The site to be bound on the bacterial phosphocarrier protein HPr poses a mixed chemical problem. A helix exposes methionine, leucine and alanine side chains, right beside a loop bearing serine and threonine hydroxyls and a strand that offers an arginine. A binder has to cover the nonpolar patch without stranding its polar neighbours away from water.

Target sequence: MSRAERRVTVASPVGLHARPAARFVTAASEFDGEVRIARPSGASVPATSMLAVLALGVRCGEEIVITAEGEGAEELLDRLAEIAATP

Starting nanobody sequence: QLQLVESGGGLVQPGGSLRLSCAASGFIIGDNEMAWVRQPHGKGLEYIASISSGGGKIYYSDSVKGRFTISRDNAKNTLYLQMNSLKPEDTAMYYCARLQLEDDPALLYKGQGTQVTVSS

A model of the two together, with the target as the first chain:
């Protein structure tokens, strides 16, 4: 079982909300394994729940920590980081 | 007209338990992802737990996993949060929530909340 972690600064002008959040959650939901997201020093929440992601309230310029467990975890983190870092 | 009404909050000592209820009207609770979120005084919203549409998946924040249990009763159109082993840091206004239908910006639709205070 692979486990990987990635820190990403959110570059979307709307933060992790709206279409960027939906793309993020959709990609996480396609992964066969556990995916979690947190603000630095915050509790991690499921990255596969739109409600959880929206409740984090992540704004443009803020950092998140993404954790994935399962086959292909690093590849998923590459994709999620790309979604979060795209302006 | 959508409505979410939370109840069951109160004052409890550390280590205690409470059960929150959320009565929904204007939509079918089982057809929607539903969540509990909380807001400590002077802070932003914090996600607690969610249950998927259809009920197939249940998720928890790491801060409450093992202590809280989300559930629902579709016949009563009601969402529940069983809170055990309560700690002072659990003190907050608790809301049930669903996604608002508007696309941009995406927003949480939540009720007026029920206060939970954990204090010795």
């Amino acid at each position: 079982m692979s486990r990987a972690e990635r820190r990403v600064t959110v570059a979307s002008p709307v933060g992790l909300h709206a279409r960027p959040a939906a793309r993020f959650v959709t990609a996480a939901s396609e992964f066969d394994g556990e995916v979690r997201i947190a603000r630095p020093s915050g509790a991690s929440v499921p990255a596969t729940s739109m409600l959880a992601v929206l409740a984090l309230g992540v704004r443009c310029g803020e950092e998140i920590v993404i954790t994935a467990e399962g086959e292909g975890a690093e590849e998923l983190l590459d994709r999620l980081a790309e979604i979060a870092a795209t302006p | 007209q959508l409505q979410l009404v939370e109840s069951g909050g109160g004052l409890v000592q550390p280590g205690g338990s409470l059960r929150l209820s959320c009565a929904a009207s204007g939509f079918i609770i089982g057809d929607n992802e539903m969540a509990w979120v909380r807001q400590p005084h002077g802070k932003g919203l914090e996600y607690i737990a969610s249950i998927s549409s259809g009920g197939g998946k249940i998720y928890y924040s790491d801060s409450v996993k093992g202590r809280f249990t989300i559930s629902r009763d579709n016949a009563k159109n009601t969402l529940y949060l069983q809170m055990n082993s309560l700690k002072p840091e659990d003190t907050a206004m608790y809301y049930c929530a669903r996604l608002q239908l508007e696309d941009d910006p995406a927003l949480l639709y939540k009720g007026q909340g029920t206060q939970v205070t954990v204090s010795s």

All structures and binding outcomes here are computed predictions, not measurements. Numbering runs sequentially along each chain and follows no antibody scheme.

At the start, binder Glu33, Ala35, Leu99 and Leu108 gather around target Leu51. Binder Glu33, Tyr47, Ser50, Tyr59 and Asp62 meet the target's loop from Ser44 to Ser49, while binder Tyr60 and Asp62 engage target Arg36. Every change is made in the binder, and each variant is compared with its parent, the best design so far.

## Variant 1: Asp104Tyr

Asp104, in the binder's third variable loop (CDR3), has no stable contact with the target. Asp104Tyr is predicted to leave the nanobody about as good a binder. The tyrosine finds no lasting partner either, which probably explains the indifference, and Asp104 stays.

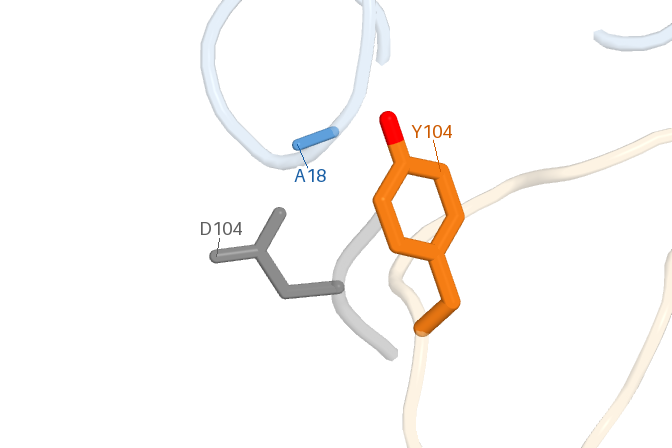
Asp104Tyr is shown with target Ala18, with the old side chain gray, the new one orange and target residues blue. Dashes in these pictures mark polar contacts in a single prediction; some don't hold up in repeat predictions, and the text doesn't count them.

## Variant 2: Glu33Lys/Tyr59Leu

Glu33, at the end of CDR1, hydrogen-bonds to target Ser49 and rests against Leu51. Tyr59, beside CDR2, lies on target Pro46 and hydrogen-bonds to Thr48. In the model, Glu33Lys/Tyr59Leu appears highly detrimental to binding and is dropped. No reliable complex emerges. Lysine reverses the charge and cannot accept a hydrogen bond, but this pair alone cannot assign the blame.

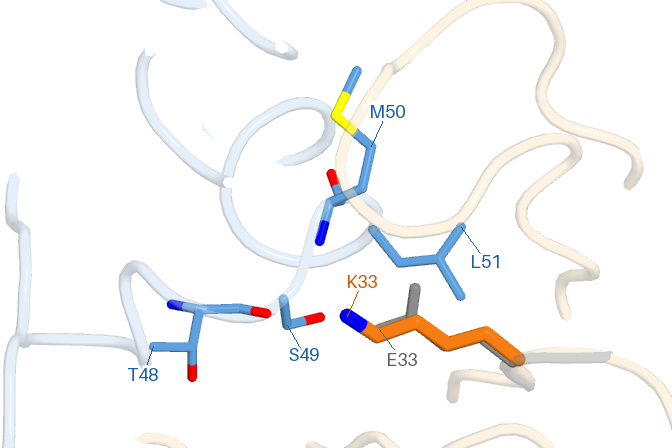
Glu33Lys is overlaid on the parent's pose beside target Thr48, Ser49, Met50 and Leu51.

## Variant 3: Pro105Asp

Pro105 sits in CDR3 without a persistent target contact. Pro105Asp seems to enhance predicted affinity and is carried forward. The aspartate just grazes target His17 and Ala18. A favorable polar environment near the histidine, or release of proline's backbone constraint, could contribute, though such light contact settles neither.

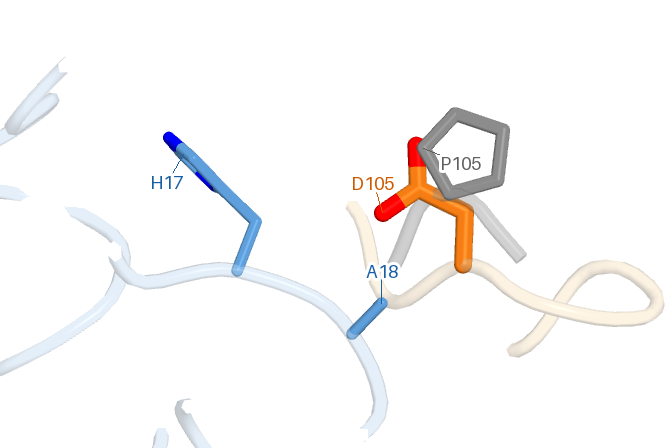
Pro105Asp is shown with target His17 and Ala18.

## Variant 4: Glu33Leu

This change removes the carboxylate that bonds to target Ser49, while keeping carbon that could lie against Leu51. On this prediction, Glu33Leu would make binding much weaker, so the parent stands. The binder can no longer be placed with confidence, suggesting that nonpolar bulk does not replace the hydrogen bond.

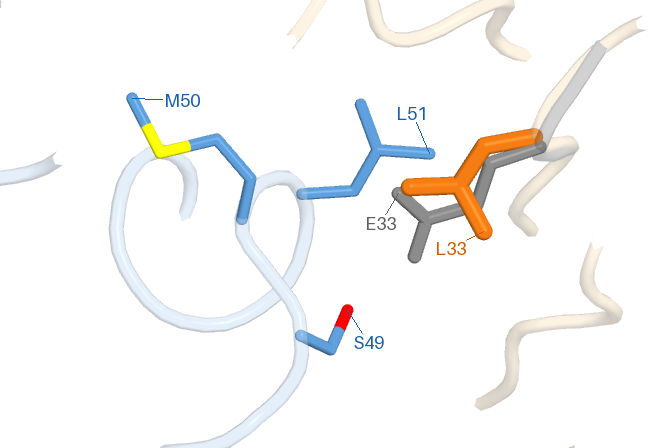
Glu33Leu is overlaid on the parent's pose beside target Ser49, Met50 and Leu51.

## Variant 5: Glu33Leu/Ala106Phe

The same leucine opposite target Ser49 now comes with an aromatic ring in place of binder Ala106, which skims target Ala18, Met50 and Leu54. The binder bearing Glu33Leu/Ala106Phe falls far short of the parent in predicted binding and is set aside. Its placement is uncertain. Phenylalanine does not rescue Glu33Leu, and its own effect remains unknown.

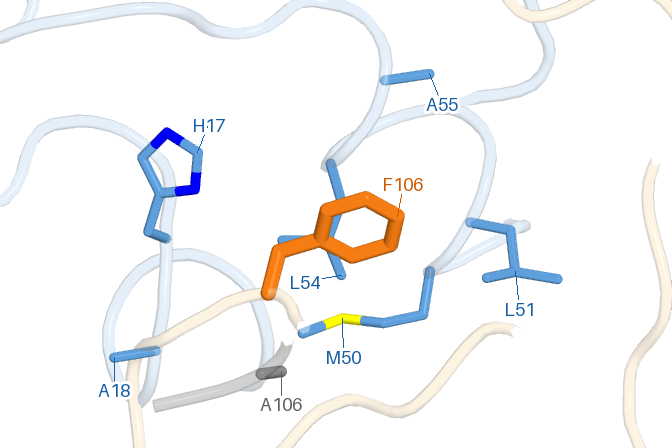
Ala106Phe is overlaid on the parent's pose among target His17, Ala18, Met50, Leu51, Leu54 and Ala55.

## Variant 6: Glu33Thr

Threonine offers a short, hydroxyl-bearing side chain where glutamate meets target Ser49 and Leu51. Glu33Thr is predicted to leave the nanobody a far weaker binder and is not kept. The model finds no dependable arrangement. Polarity alone seems insufficient, perhaps because threonine lacks both the reach and the charge.

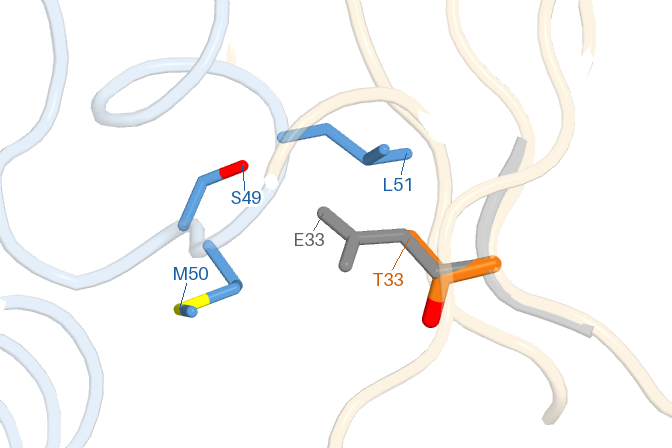
Glu33Thr is superposed on the parent's pose near target Ser49, Met50 and Leu51.

## Variant 7: Leu108Asp

Leu108, late in CDR3, nestles against Leu51, Leu54 and Ala55 on the target's helix. Leu108Asp appears severely detrimental to modelled binding, and leucine stays. No trustworthy contacts can be read. The likely cost is lost hydrophobic packing, along with stripping water from a charge that this patch cannot compensate.

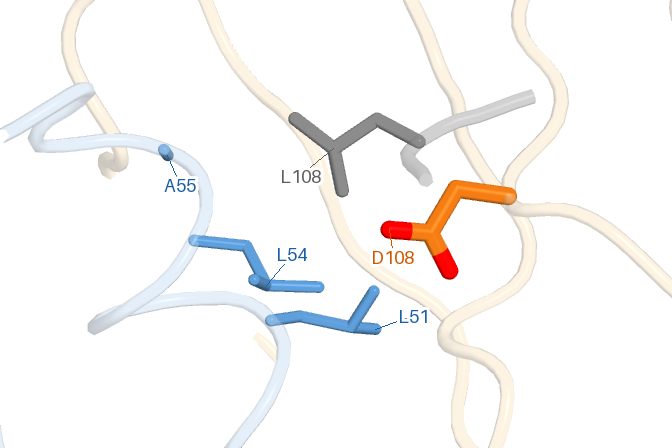
Leu108Asp is overlaid on the parent's pose against target Leu51, Leu54 and Ala55.

## Variant 8: Glu33Ile

Isoleucine puts a branched hydrocarbon where glutamate touches target Ser49 and Leu51. Glu33Ile seems to diminish predicted affinity sharply and is discarded. The complex is poorly defined. As with leucine, the inability to hydrogen-bond to the serine is a plausible cause.

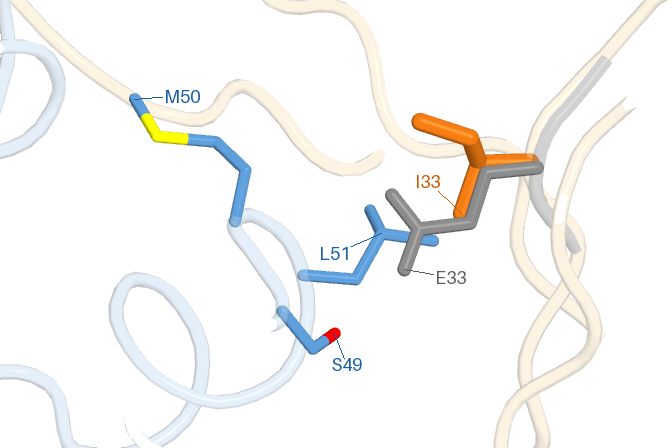
Glu33Ile is superposed on the parent's pose near target Ser49, Met50 and Leu51.

## Variant 9: Met34Trp

Binder Met34 only brushes target Leu51. On this prediction, Met34Trp would make binding weaker, so methionine remains. Tryptophan touches Leu51 just as lightly, and the contacts do not explain the loss. This position usually faces a nanobody's core, where a large ring might displace neighbouring interface residues.

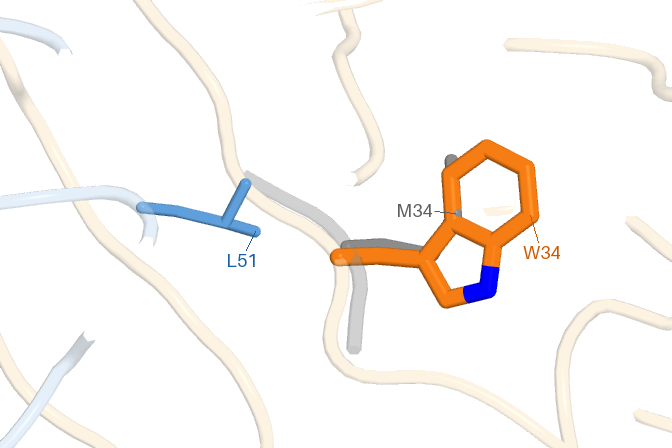
Met34Trp is shown with target Leu51.

## Variant 10: Arg98Tyr/Asp105Lys

Arg98, at the base of CDR3, has marginal contact with target Leu51, as binder Asp105 does with target His17 and Ala18. The binder bearing Arg98Tyr/Asp105Lys is computed to underperform the parent badly and is dropped. It has no convincing bound position. Losing arginine may unsettle the loop, or the charge reversal at 105 may be unwelcome, and the two cannot be separated.

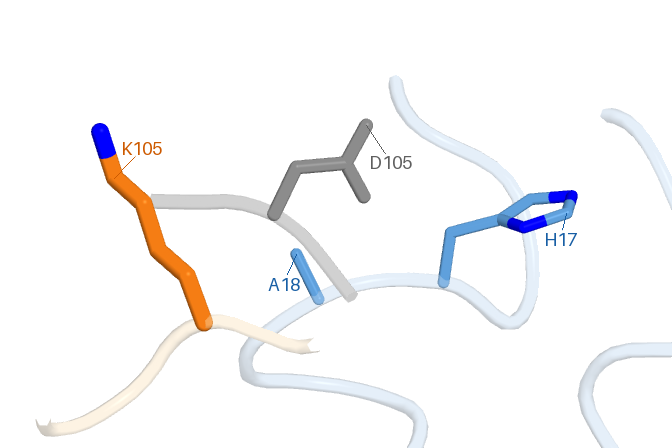
Asp105Lys is shown with target His17 and Ala18.

## Variant 11: Glu33Thr/Asp105Glu

Threonine again replaces the glutamate bonded to target Ser49, while the acid grazing target His17 and Ala18 grows by one carbon. Glu33Thr/Asp105Glu leaves the nanobody a much weaker binder in the model, and neither change is kept. The binding geometry is unresolved. Glu33Thr does comparable damage alone, so little can be inferred about Asp105Glu.

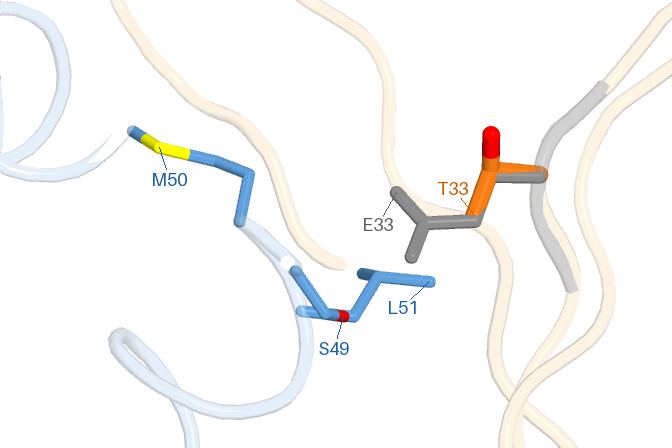
Glu33Thr from this pair is overlaid on the parent's pose beside target Ser49, Met50 and Leu51.

## Variant 12: Leu108Gln

Glutamine brings a neutral amide to the spot where leucine covers target Leu51, Leu54 and Ala55. Leu108Gln appears strongly detrimental to predicted binding and is rejected. The model cannot settle on a complex. Taken with Leu108Asp, this suggests that the patch disfavors a polar partner even when it is uncharged.

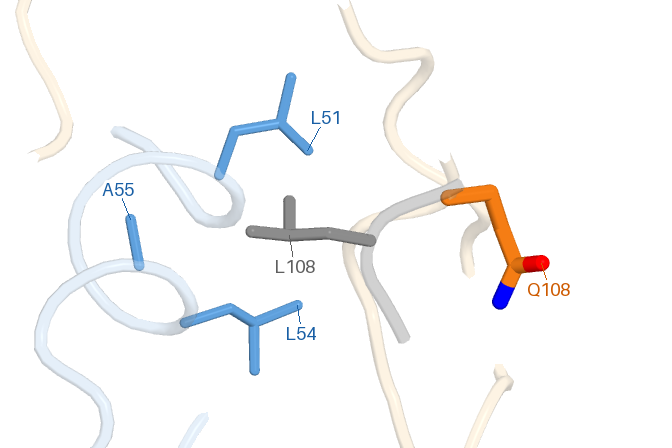
Leu108Gln is superposed on the parent's pose against target Leu51, Leu54 and Ala55.

## Variant 13: Glu33Asp/Leu108Ile

One change shortens the acid bonded to target Ser49, and the other moves the branch of the side chain lying on target Leu51, Leu54 and Ala55. Glu33Asp/Leu108Ile seems to diminish computed affinity greatly, and the parent stands. No secure pose is found. Aspartate may be too short to reach the serine, although this variant isolates neither change.

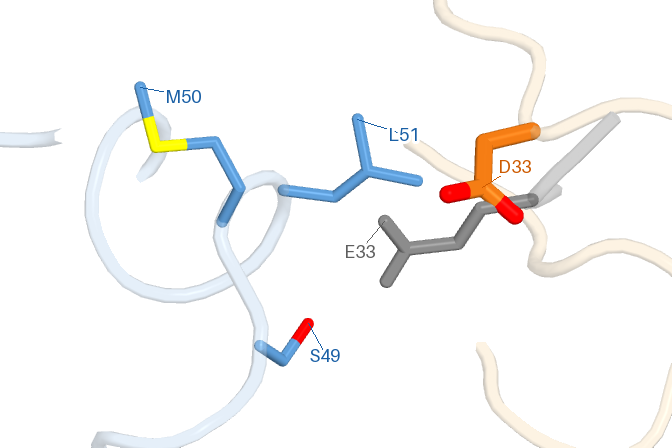
Glu33Asp is shown with target Ser49, Met50 and Leu51.

## Variant 14: Glu33Val

Valine is a small, nonpolar substitute for the glutamate that spans target Ser49 and Leu51. On this prediction, Glu33Val would make binding far weaker, and it is not adopted. The new contacts are too uncertain to describe. Valine presumably gives up both the hydrogen bond and some reach along Leu51.

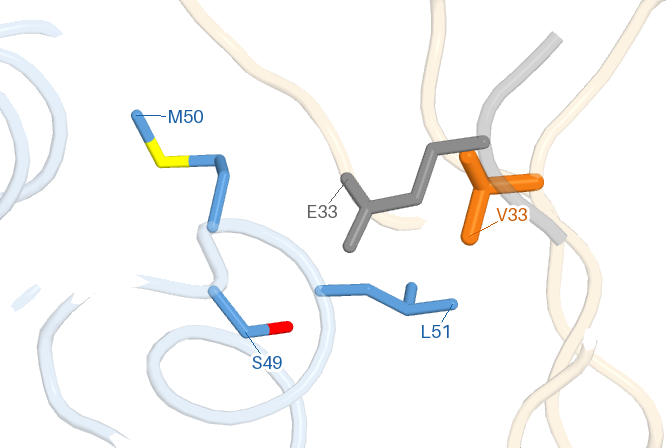
Glu33Val is shown with target Ser49, Met50 and Leu51.

## Variant 15: Glu33Met

Methionine roughly matches the length and flexibility with which glutamate passes target Leu51 to reach Ser49. The binder bearing Glu33Met trails the parent by a wide margin in predicted binding, so glutamate stays. Its position on the target is again doubtful. Length alone seems inadequate, which points to the carboxylate itself.

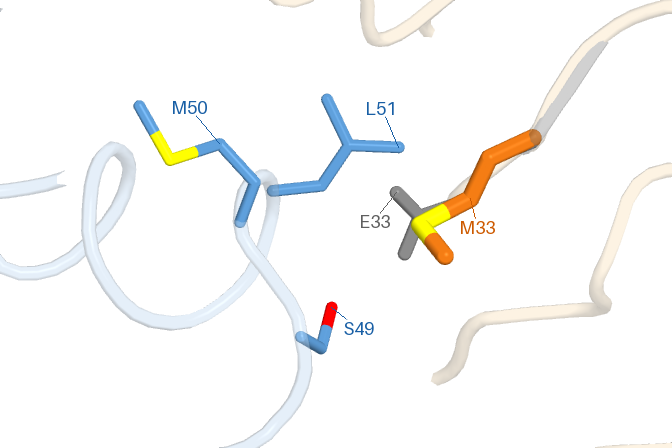
Glu33Met is overlaid on the parent's pose beside target Ser49, Met50 and Leu51.

## Variant 16: Tyr59Leu

Tyr59, which lies on target Pro46 and hydrogen-bonds to Thr48, now changes by itself. Tyr59Leu is predicted to leave the nanobody a much stronger binder, and it joins Pro105Asp in the parent. Leucine keeps the Pro46 contact and loses the hydrogen bond. A compact aliphatic group may fit the proline ring more comfortably, though the contacts alone do not explain so large a gain. The result also implicates Glu33Lys in the earlier loss with Glu33Lys/Tyr59Leu.

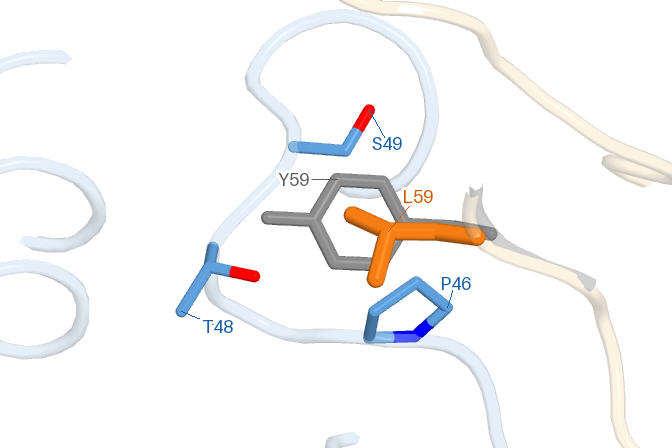
Tyr59Leu is shown with target Pro46, Thr48 and Ser49.

## Variant 17: Leu107Met

Leu107, in CDR3, makes only glancing contact with target Leu54. Leu107Met appears largely inconsequential for modelled binding, and leucine is retained. Methionine meets Leu54 just as faintly, so this peripheral position probably accepts either hydrophobic shape.

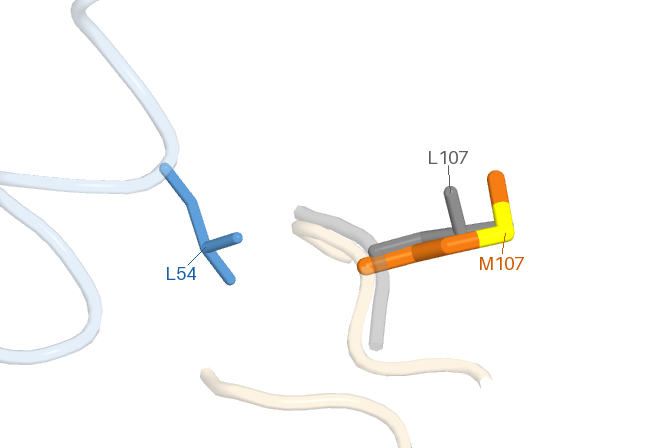
Leu107Met is shown with target Leu54.

## Variant 18: Asp104Gly/Leu108Ile

In the current parent, Asp104 brushes target Ala18, and binder Leu108 covers target Leu51, Leu54 and Ala55. Asp104Gly/Leu108Ile seems to enhance predicted affinity, and both changes are kept. Glycine has no stable target contact, while isoleucine rests on Leu54 and Ala55 but no longer on Leu51. Glycine might relax the loop, or isoleucine might suit the helix better, but neither can take the credit alone. Isoleucine's acceptability here makes Glu33Asp the likelier cause of the loss with Glu33Asp/Leu108Ile.

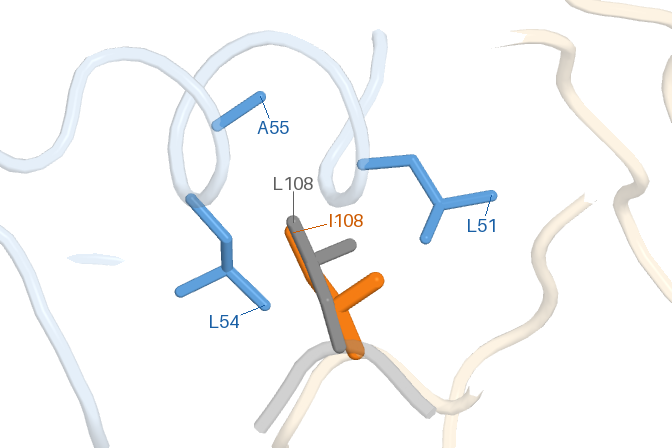
Leu108Ile is shown with target Leu51, Leu54 and Ala55.

## What the predictions favor

The best design overall carries Tyr59Leu/Asp104Gly/Pro105Asp/Leu108Ile. It is predicted to bind far better than the start, and its interface is modelled with confidence.

Final sequence: QLQLVESGGGLVQPGGSLRLSCAASGFIIGDNEMAWVRQPHGKGLEYIASISSGGGKILYSDSVKGRFTISRDNAKNTLYLQMNSLKPEDTAMYYCARLQLEDGDALIYKGQGTQVTVSS

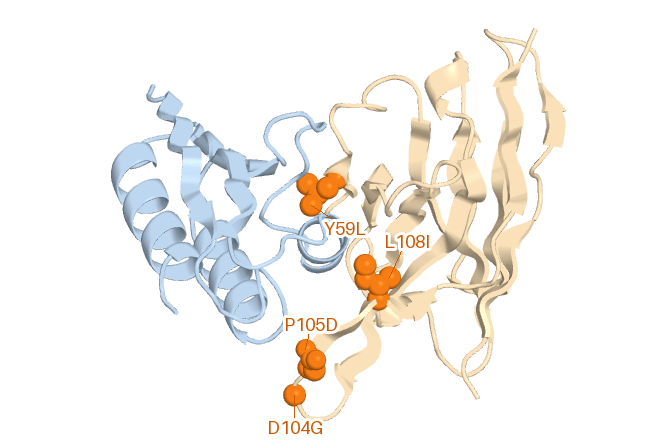
The final complex is shown with the target pale blue, the binder pale orange and the side chains that differ from the start as orange spheres.

The predictions favor a nonpolar cover for the target's helix, with precisely placed polar groups beside it. Binder Ala35 and Leu99 meet target Leu51, Leu99 also reaches target Met50, and binder Tyr47 lies across target Val45, Pro46 and Ala52. Binder Asp62 forms a salt bridge with target Arg36 and hydrogen-bonds to Ser44, while the backbone of binder Tyr60 also bonds to that arginine. These binder positions are not varied here, so their importance rests on the modelled structure alone.

The clearest preference is for glutamate at binder position 33, apparently because it combines a carboxylate for target Ser49 with enough length to lie along Leu51. Every variant that replaces it is predicted to bind far worse. Position 108 favors a branched hydrophobic residue against target Leu54 and Ala55, and position 59 favors leucine over tyrosine against target Pro46, even at the price of a hydrogen bond.

At the rim, aspartate is preferred to proline at binder position 105, and positions 104 and 107 show some latitude. The predictions argue against replacing Glu33, placing a polar or charged side chain at 108, putting tryptophan at 34, or combining Arg98Tyr with Asp105Lys.